# Editing a minibinder against translation initiation factor IF-3

The target was translation initiation factor IF-3 from Candidatus Kerfeldbacteria, possibly a single domain of it.

Target sequence: MRTHRHRRFKKIKPDKIFPRNEAIQATEVLVFSETGDRLGVIATSTAIFEARKLGLDLVAVSPKATPPVCKMMDFGKFIYQQEKNERKSKARSKKVETKGVRLSLTMGPHDEEIRRKQAQKFLDNGDRVQIEMFLRGRQKAYIAQAREKLKQFGQSLDREIHEDGFNAQGGSLSLSISNK

Starting binder sequence: DEEDEEFNEMIQQLFQEFNQKMSEFVKRVEERRRARGSEESIDDDEEVEEQFAERFEAFEQYLEEKIEEFLRRNQ

Predicted starting complex, target first:
């Protein structure tokens, strides 16, 4: 089996494997109708015209035969389904993860430094960081101080920061940070 | 005639089977990634792309063989 690692970006698309309509390069083709009737070997342009009168595609189902074997059929649905399958098989594995780092209003400098190193490590790995602080009971009176602490924590990180937003709802404050 | 209906049914069945097999392949990829967690590498995506391409090429070859066989039987 030959490996194709150096050609990893050359995708095989359904339209290239099964040419349709004007993509069929042969001058004559063996044609089967939508219902399967054998129409015989006819000029490709004529076959395309006849398929279009029926609202169909002329599809080369055996493009390597001589003459190519074609069938009149609706091919767009098949192409759509394969494109959907291809997207589903790829998109899930490339997402940047979001990692959480929790702070508290009463946290000491030593514990804060541990959290800062953790957040910095996540950013260095290419992850997004969400810094959260939860205020309880009387601590809710200190939202402005908590906000300032979150802002200073974010500014202490050694990266170009894209701040996605500052959110304060209930007793929960959060700051989202990504590496840009 | 009956030959013509057989050809149409054969083509429809082969494309339907391929759709089903490709859907099952994608399901297996998703299950494998779920079992490994969400930290899949780009190398895994490249392997899936190669398998996708190989399945299309195999289907094209299989379809050509079946059509040739059909035409030979009904000469």
């Amino acid at each position: 089996m030959r490996t194709h690692r150096h050609r990893r970006f050359k995708k095989i698309k359904p339209d290239k494997i099964f040419p349709r309509n004007e993509a069929i390069q042969a001058t004559e083709v063996l044609v089967f109708s939508e219902t399967g009737d054998r129409l015989g070997v006819i000029a490709t342009s004529t076959a395309i015209f006849e398929a279009r009168k029926l609202g169909l595609d002329l599809v080369a189902v055996s493009p390597k035969a001589t003459p190519p074997v074609c069938k009149m059929m609706d091919f767009g649905k098949f192409i759509y389904q394969q494109e959907k399958n291809e997207r589903k098989s790829k998109a899930r594995s490339k997402k940047v993860e979001t990692k959480g780092v929790r702070l508290s209003l009463t946290m000491g400098p030593h514990d804060e430094e541990i959290r800062r190193k953790q957040a910095q490590k996540f950013l260095d790995n290419g992850d997004r960081v969400q810094i959260e602080m939860f205020l309880r009971g009387r601590q809710k009176a200190y939202i402005a101080q908590a906000r300032e602490k979150l802002k200073q924590f974010g500014q202490s990180l050694d990266r170009e920061i894209h701040e996605d937003g500052f959110n304060a709802q209930g007793g929960s404050l959060s700051l989202s940070i990504s590496n840009k | 005639d009956e030959e013509d209906e057989e050809f149409n049914e054969m083509i429809q069945q082969l494309f339907q089977e391929f759709n089903q097999k490709m859907s099952e392949f994608v399901k297996r990829v998703e299950e494998r990634r779920r079992a490994r967690g969400s930290e899949e590498s780009i190398d895994d995506d490249e392997e899936v792309e190669e398998q996708f391409a190989e399945r299309f090429e195999a289907f094209e070859q299989y379809l050509e063989e079946k059509i040739e066989e059909f035409l030979r039987r009904n000469q």

All structures and outcomes here were predicted by computation, not measured.

Step 1. F7W was predicted to impair binding severely relative to the starting design, which remained the incumbent. Binder F7, in the first helix, had packed against target F32, but the variant could not be placed reliably on the target. The larger indole ring may have fitted this site poorly.

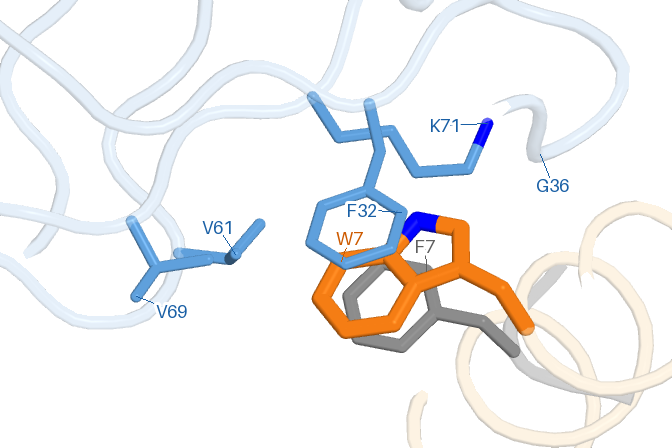
F7W overlaid on the earlier pose near target F32, V69 and K71, with the old side chain gray, the new one orange and target residues blue. Only one of the repeated predictions is pictured each time, with dashes for its possible hydrogen bonds; only those that persist from model to model count as bonds in the text.

Step 2. The computed outcome for F56W, I67W and F70D, against the incumbent, was a large loss. These second-helix positions had all made nonpolar contacts: F56 with a target patch including P14, I17 and F78, I67 around target V61 and V69, and F70 with target F32. No dependable complex emerged. Added bulk or a charge beside an aromatic ring could have been responsible, but the edits were not separated.

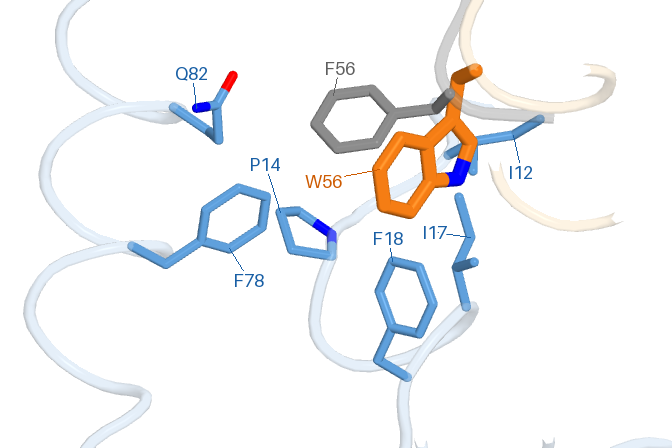
F56W overlaid on the earlier pose near target P14, I17 and F78.

Step 3. F18I gave what was likely a far poorer binder than the incumbent in the model. Binder F18, in the first helix, had rested against target F78, and with isoleucine the binding arrangement became uncertain. Both side chains are hydrophobic, so the flat ring itself probably mattered.

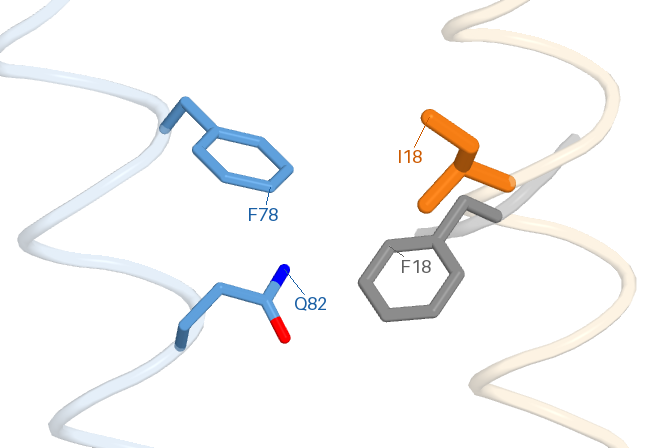
Binder F18I overlaid on the earlier pose beside target F78 and Q82.

Step 4. After F18P and I67L, predicted affinity fell far below the incumbent's, and no trustworthy pose was found. Proline removed the ring facing target F78 and tends to disrupt helices. That could have sufficed, so the milder change at binder 67, beside target V61, S62 and V69, could not be judged.

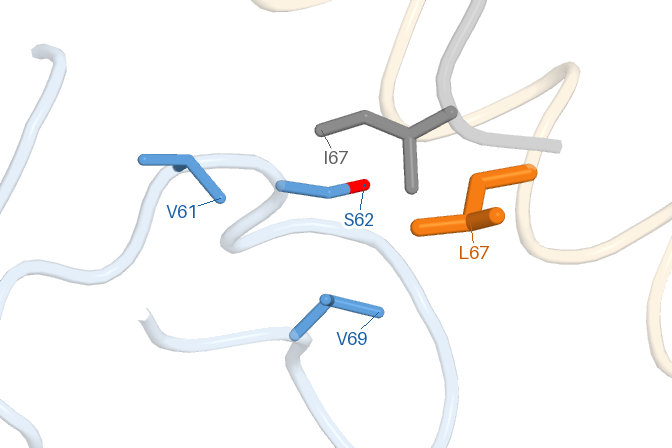
I67L overlaid on the earlier pose near target V61, S62 and V69.

Step 5. With F18T and F56M in place, the modelled binder greatly underperformed the incumbent. Both edits removed rings that had touched target F78, and the complex was again poorly defined. Threonine, like isoleucine, is branched next to the backbone and lacks a flat face, so this result fitted step 3 without revealing methionine's effect.

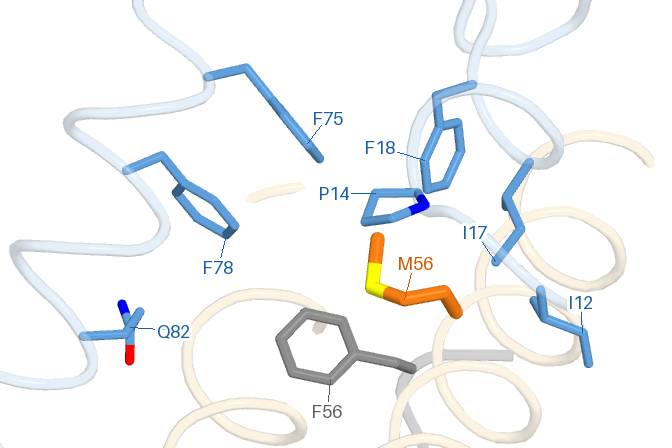
F56M among target P14, I17, F18 and F78.

Step 6. Per the model, E60A probably boosted affinity, and the variant became the incumbent. Binder E60, in the second helix, had lain against target I17 and F18 and formed a salt bridge with target K64. Alanine kept only the F18 contact. A small, helix-favoring residue may have suited these hydrophobic neighbors better than a carboxylate, even at the cost of the salt bridge.

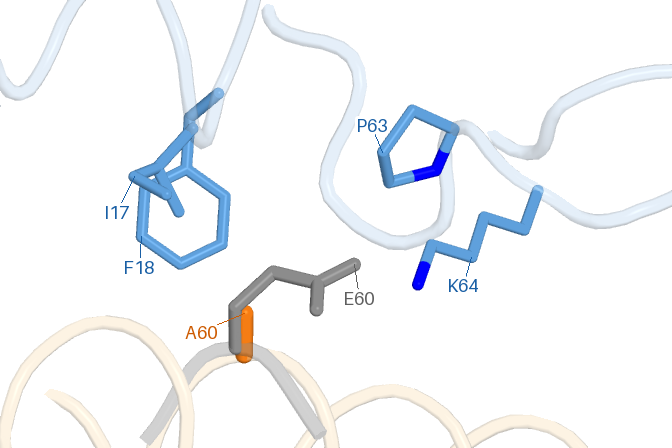
E60A near target I17, F18 and K64.

Step 7. F18H, R33E and E40F were together predicted to impair binding, and the incumbent stayed. Binder H18 still touched target F78, while F40, in the connecting loop, settled against target S93. Binder R33 had hydrogen-bonded to the backbone of target S89, which a glutamate side chain cannot do as a donor, and E33 only grazed target R92 and S93. That lost bond or the more polar ring at 18 may have contributed.

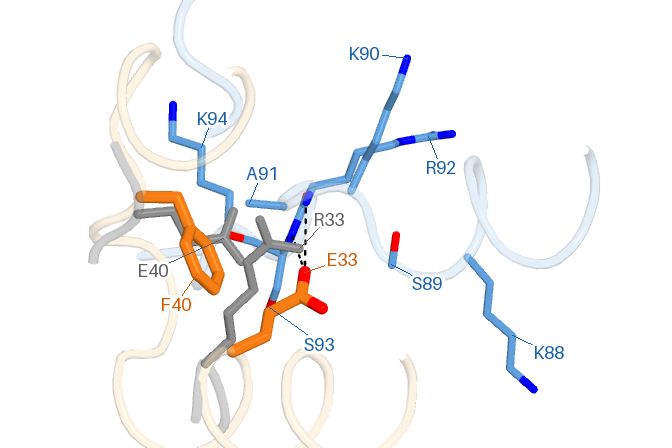
R33E and E40F beside the target stretch from K88 to K94.

Step 8. The computed outcome for E5R, F7G and F15V was a large loss against the incumbent, with no reliable placement on the target. Binder E5 had scarcely reached target T35, but F7 had packed on target F32 and K71, and F15 on target F18, F75 and F78. Stripping these rings from the first helix seemed the likelier cause.

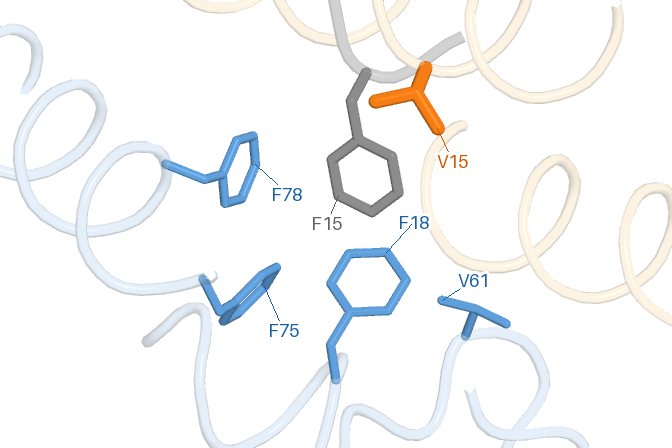
F15V overlaid on the earlier pose near target F18, V61, F75 and F78.

Step 9. D45G, F56L and E64L gave what was likely a much poorer binder than the incumbent in the model, with an uncertain pose. In the second helix, D45 had only brushed target S89 and K90, F56 had covered the patch around target P14 and I17, and E64 had hydrogen-bonded to the backbone of target K64. Glycine could have loosened the helix, and leucine at 64 could not hydrogen-bond through its side chain, but no single cause was established.

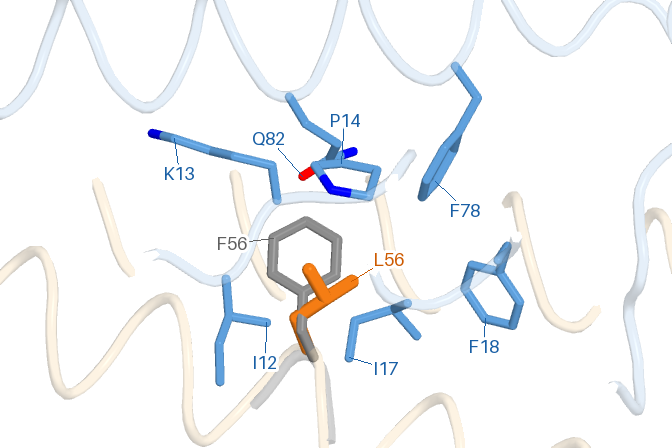
F56L near target I12, P14, I17 and F78.

Step 10. After F7W and S23E, predicted affinity dropped far below the incumbent's. Binder W7 packed on target F32, G36 and V69 but left K71. Binder E23 hydrogen-bonded to target Q81, where serine had only skimmed N85. Meanwhile, binder L71 lost its hold on target L30 and F32. Taken with step 1, this suggested that tryptophan disturbed the packing around F32.

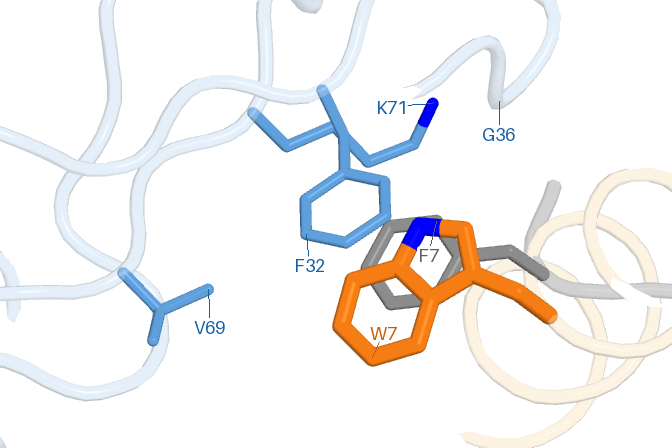
F7W beside target F32, G36, V69 and K71.

Step 11. With D4A, E49Q and F56L in place, the modelled binder outperformed the incumbent and replaced it, retaining E60A. Alanine at binder 4 removed a negative charge close to target D37, plausibly easing repulsion. Binder 49 exchanged contact with target F9 for a hydrogen bond to S89 and packing on K90. Binder L56 kept only I17 from the old ring's broad patch. Credit could not be assigned, but leucine at 56 was evidently tolerable in this combination, unlike that of step 9.

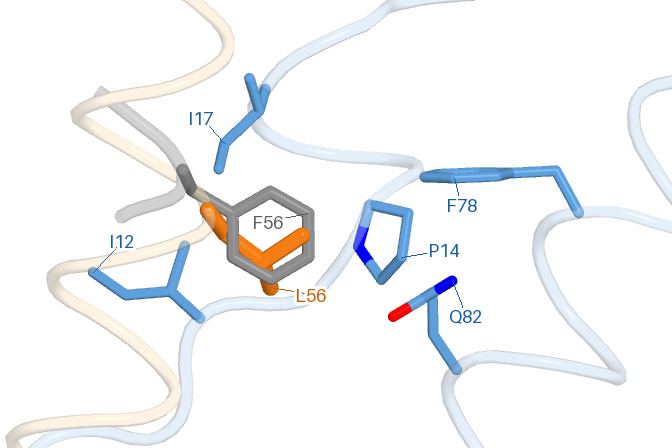
F56L with target I12, P14, I17, F78 and Q82.

Step 12. Per the model, F18Y and Q61E probably raised affinity, and both were carried into a new incumbent. Binder Y18 preserved the aromatic packing on target F78, while binder 61, in the second helix, had no consistent target contact before or after. Binder F7 regained target K71 and F15 regained target F75, though other contacts lapsed. Keeping a ring at 18 fitted the earlier steps, but the contacts did not show which edit helped.

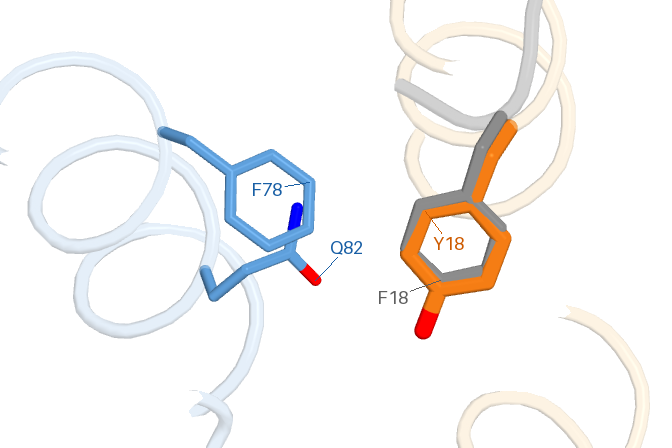
Binder F18Y beside target F78 and Q82.

Step 13. L63Q was predicted to impair binding severely, so the incumbent stood. Binder L63, in the second helix, had packed on target F18 and V61. Glutamine still touched F18 and hydrogen-bonded to the V61 backbone, but the binder shifted, breaking the contact of its Y18 with target F78 and the hydrogen bond of its N19 to target Q82. A polar amide apparently could not replace leucine in this hydrophobic site.

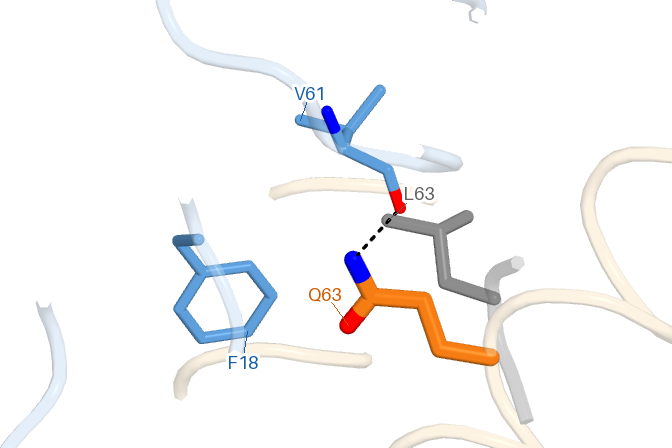
L63Q next to target F18 and V61.

Step 14. The computed outcome for E3M and E30Q, against the incumbent, was a wash, and neither was kept. In the first helix, M3 gave up a salt bridge with target R38, and Q30 drew away from target K88. Contacts with target K90 and A91 also lapsed. These peripheral interactions seemed to add little, perhaps because water competes for exposed polar groups.

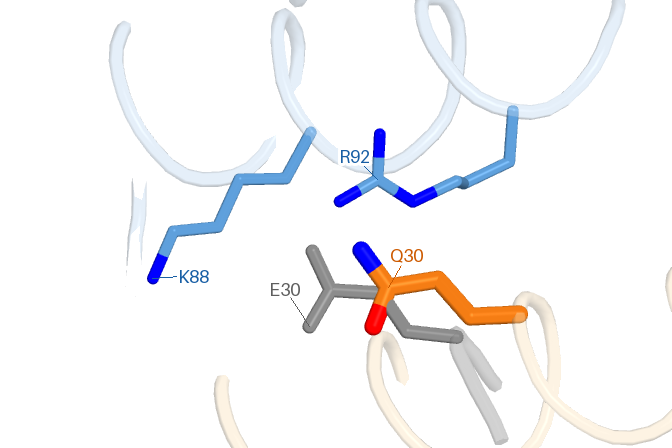
E30Q near target K88 and R92.

Step 15. E64H left the binder likely on par with the incumbent in the model and was not adopted. Binder E64 had packed on target K64. Histidine kept that contact, reached target A65 and hydrogen-bonded to target S62, while binder E61 formed a salt bridge with target K64. The extra contacts brought no clear advantage, suggesting some latitude for polar residues here.

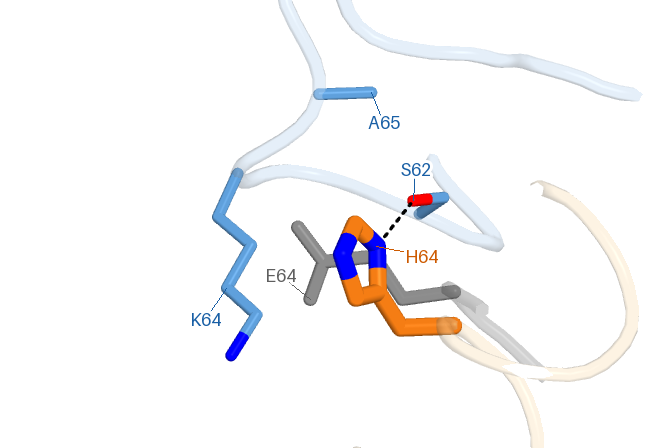
E64H beside target S62, K64 and A65.

Step 16. After E50R, predicted affinity stayed about level with the incumbent's, and the edit was set aside. In the second helix, arginine lay against target F9, which glutamate had hardly reached. Arginine can pack well on aromatic rings, but any benefit may have been offset as contacts elsewhere rearranged, including the loss of binder N8 from target T35.

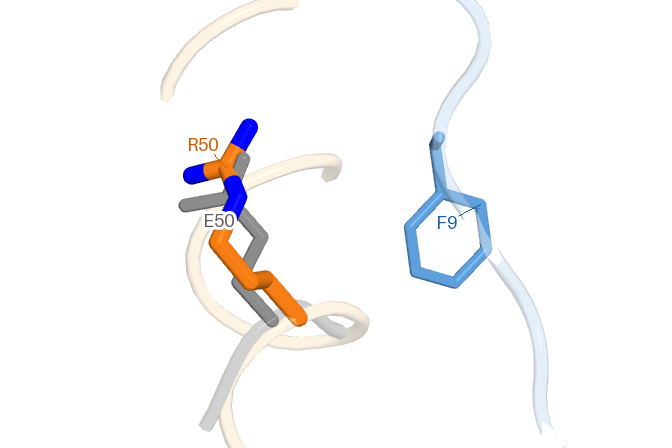
E50R beside target F9, with the old binder overlaid on the new pose.

Step 17. With E39H in place, the modelled binder roughly matched the incumbent, which was retained. Neither residue at this loop position touched the target consistently, which probably explained the indifference. Binder D1 was no longer close to the like-charged target D37, without evident benefit.

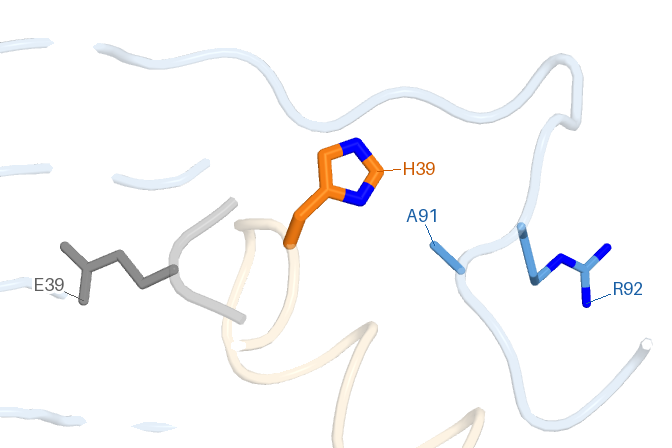
E39H near target A91 and R92, with the old binder overlaid on the new pose.

The best design overall came from step 12 and carried D4A, F18Y, E49Q, F56L, E60A and Q61E. It was predicted to bind far better than the starting design, with a confidently modelled interface.

Final binder sequence: DEEAEEFNEMIQQLFQEYNQKMSEFVKRVEERRRARGSEESIDDDEEVQEQFAERLEAFAEYLEEKIEEFLRRNQ

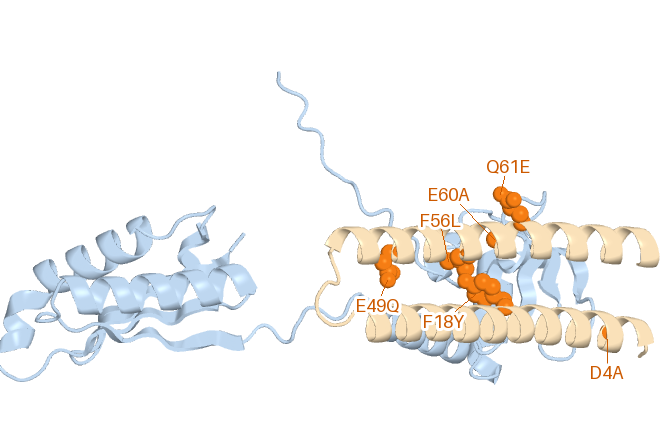
The final complex, with the target pale blue, the binder pale orange and side chains that differ from the start shown as orange spheres.

For this target, the predictions favored a hydrophobic face spanning both binder helices. Its clearest requirements were phenylalanine or tyrosine at binder 18 against target F78, leucine at 63 against target F18 and V61, and phenylalanine rather than tryptophan at 7 against target F32. Binder F15, I67, F70 and L71 completed that face, though none was tested alone. Small alanine was preferred to glutamate at 60, and the best design paired leucine at 56, near target I17, with an uncharged residue at 4, near target D37. Around the edge, it retained hydrogen bonds from binder N8 to target K71, N19 to target Q82, and R33 to the target backbone at S89 and K90, while binder 3, 30, 39, 50 and 64 tolerated the changes tried. The predictions argued against losing the ring at 18, enlarging the one at 7, or putting a polar group at 63, and an added hydrogen bond or salt bridge was no assurance of a gain.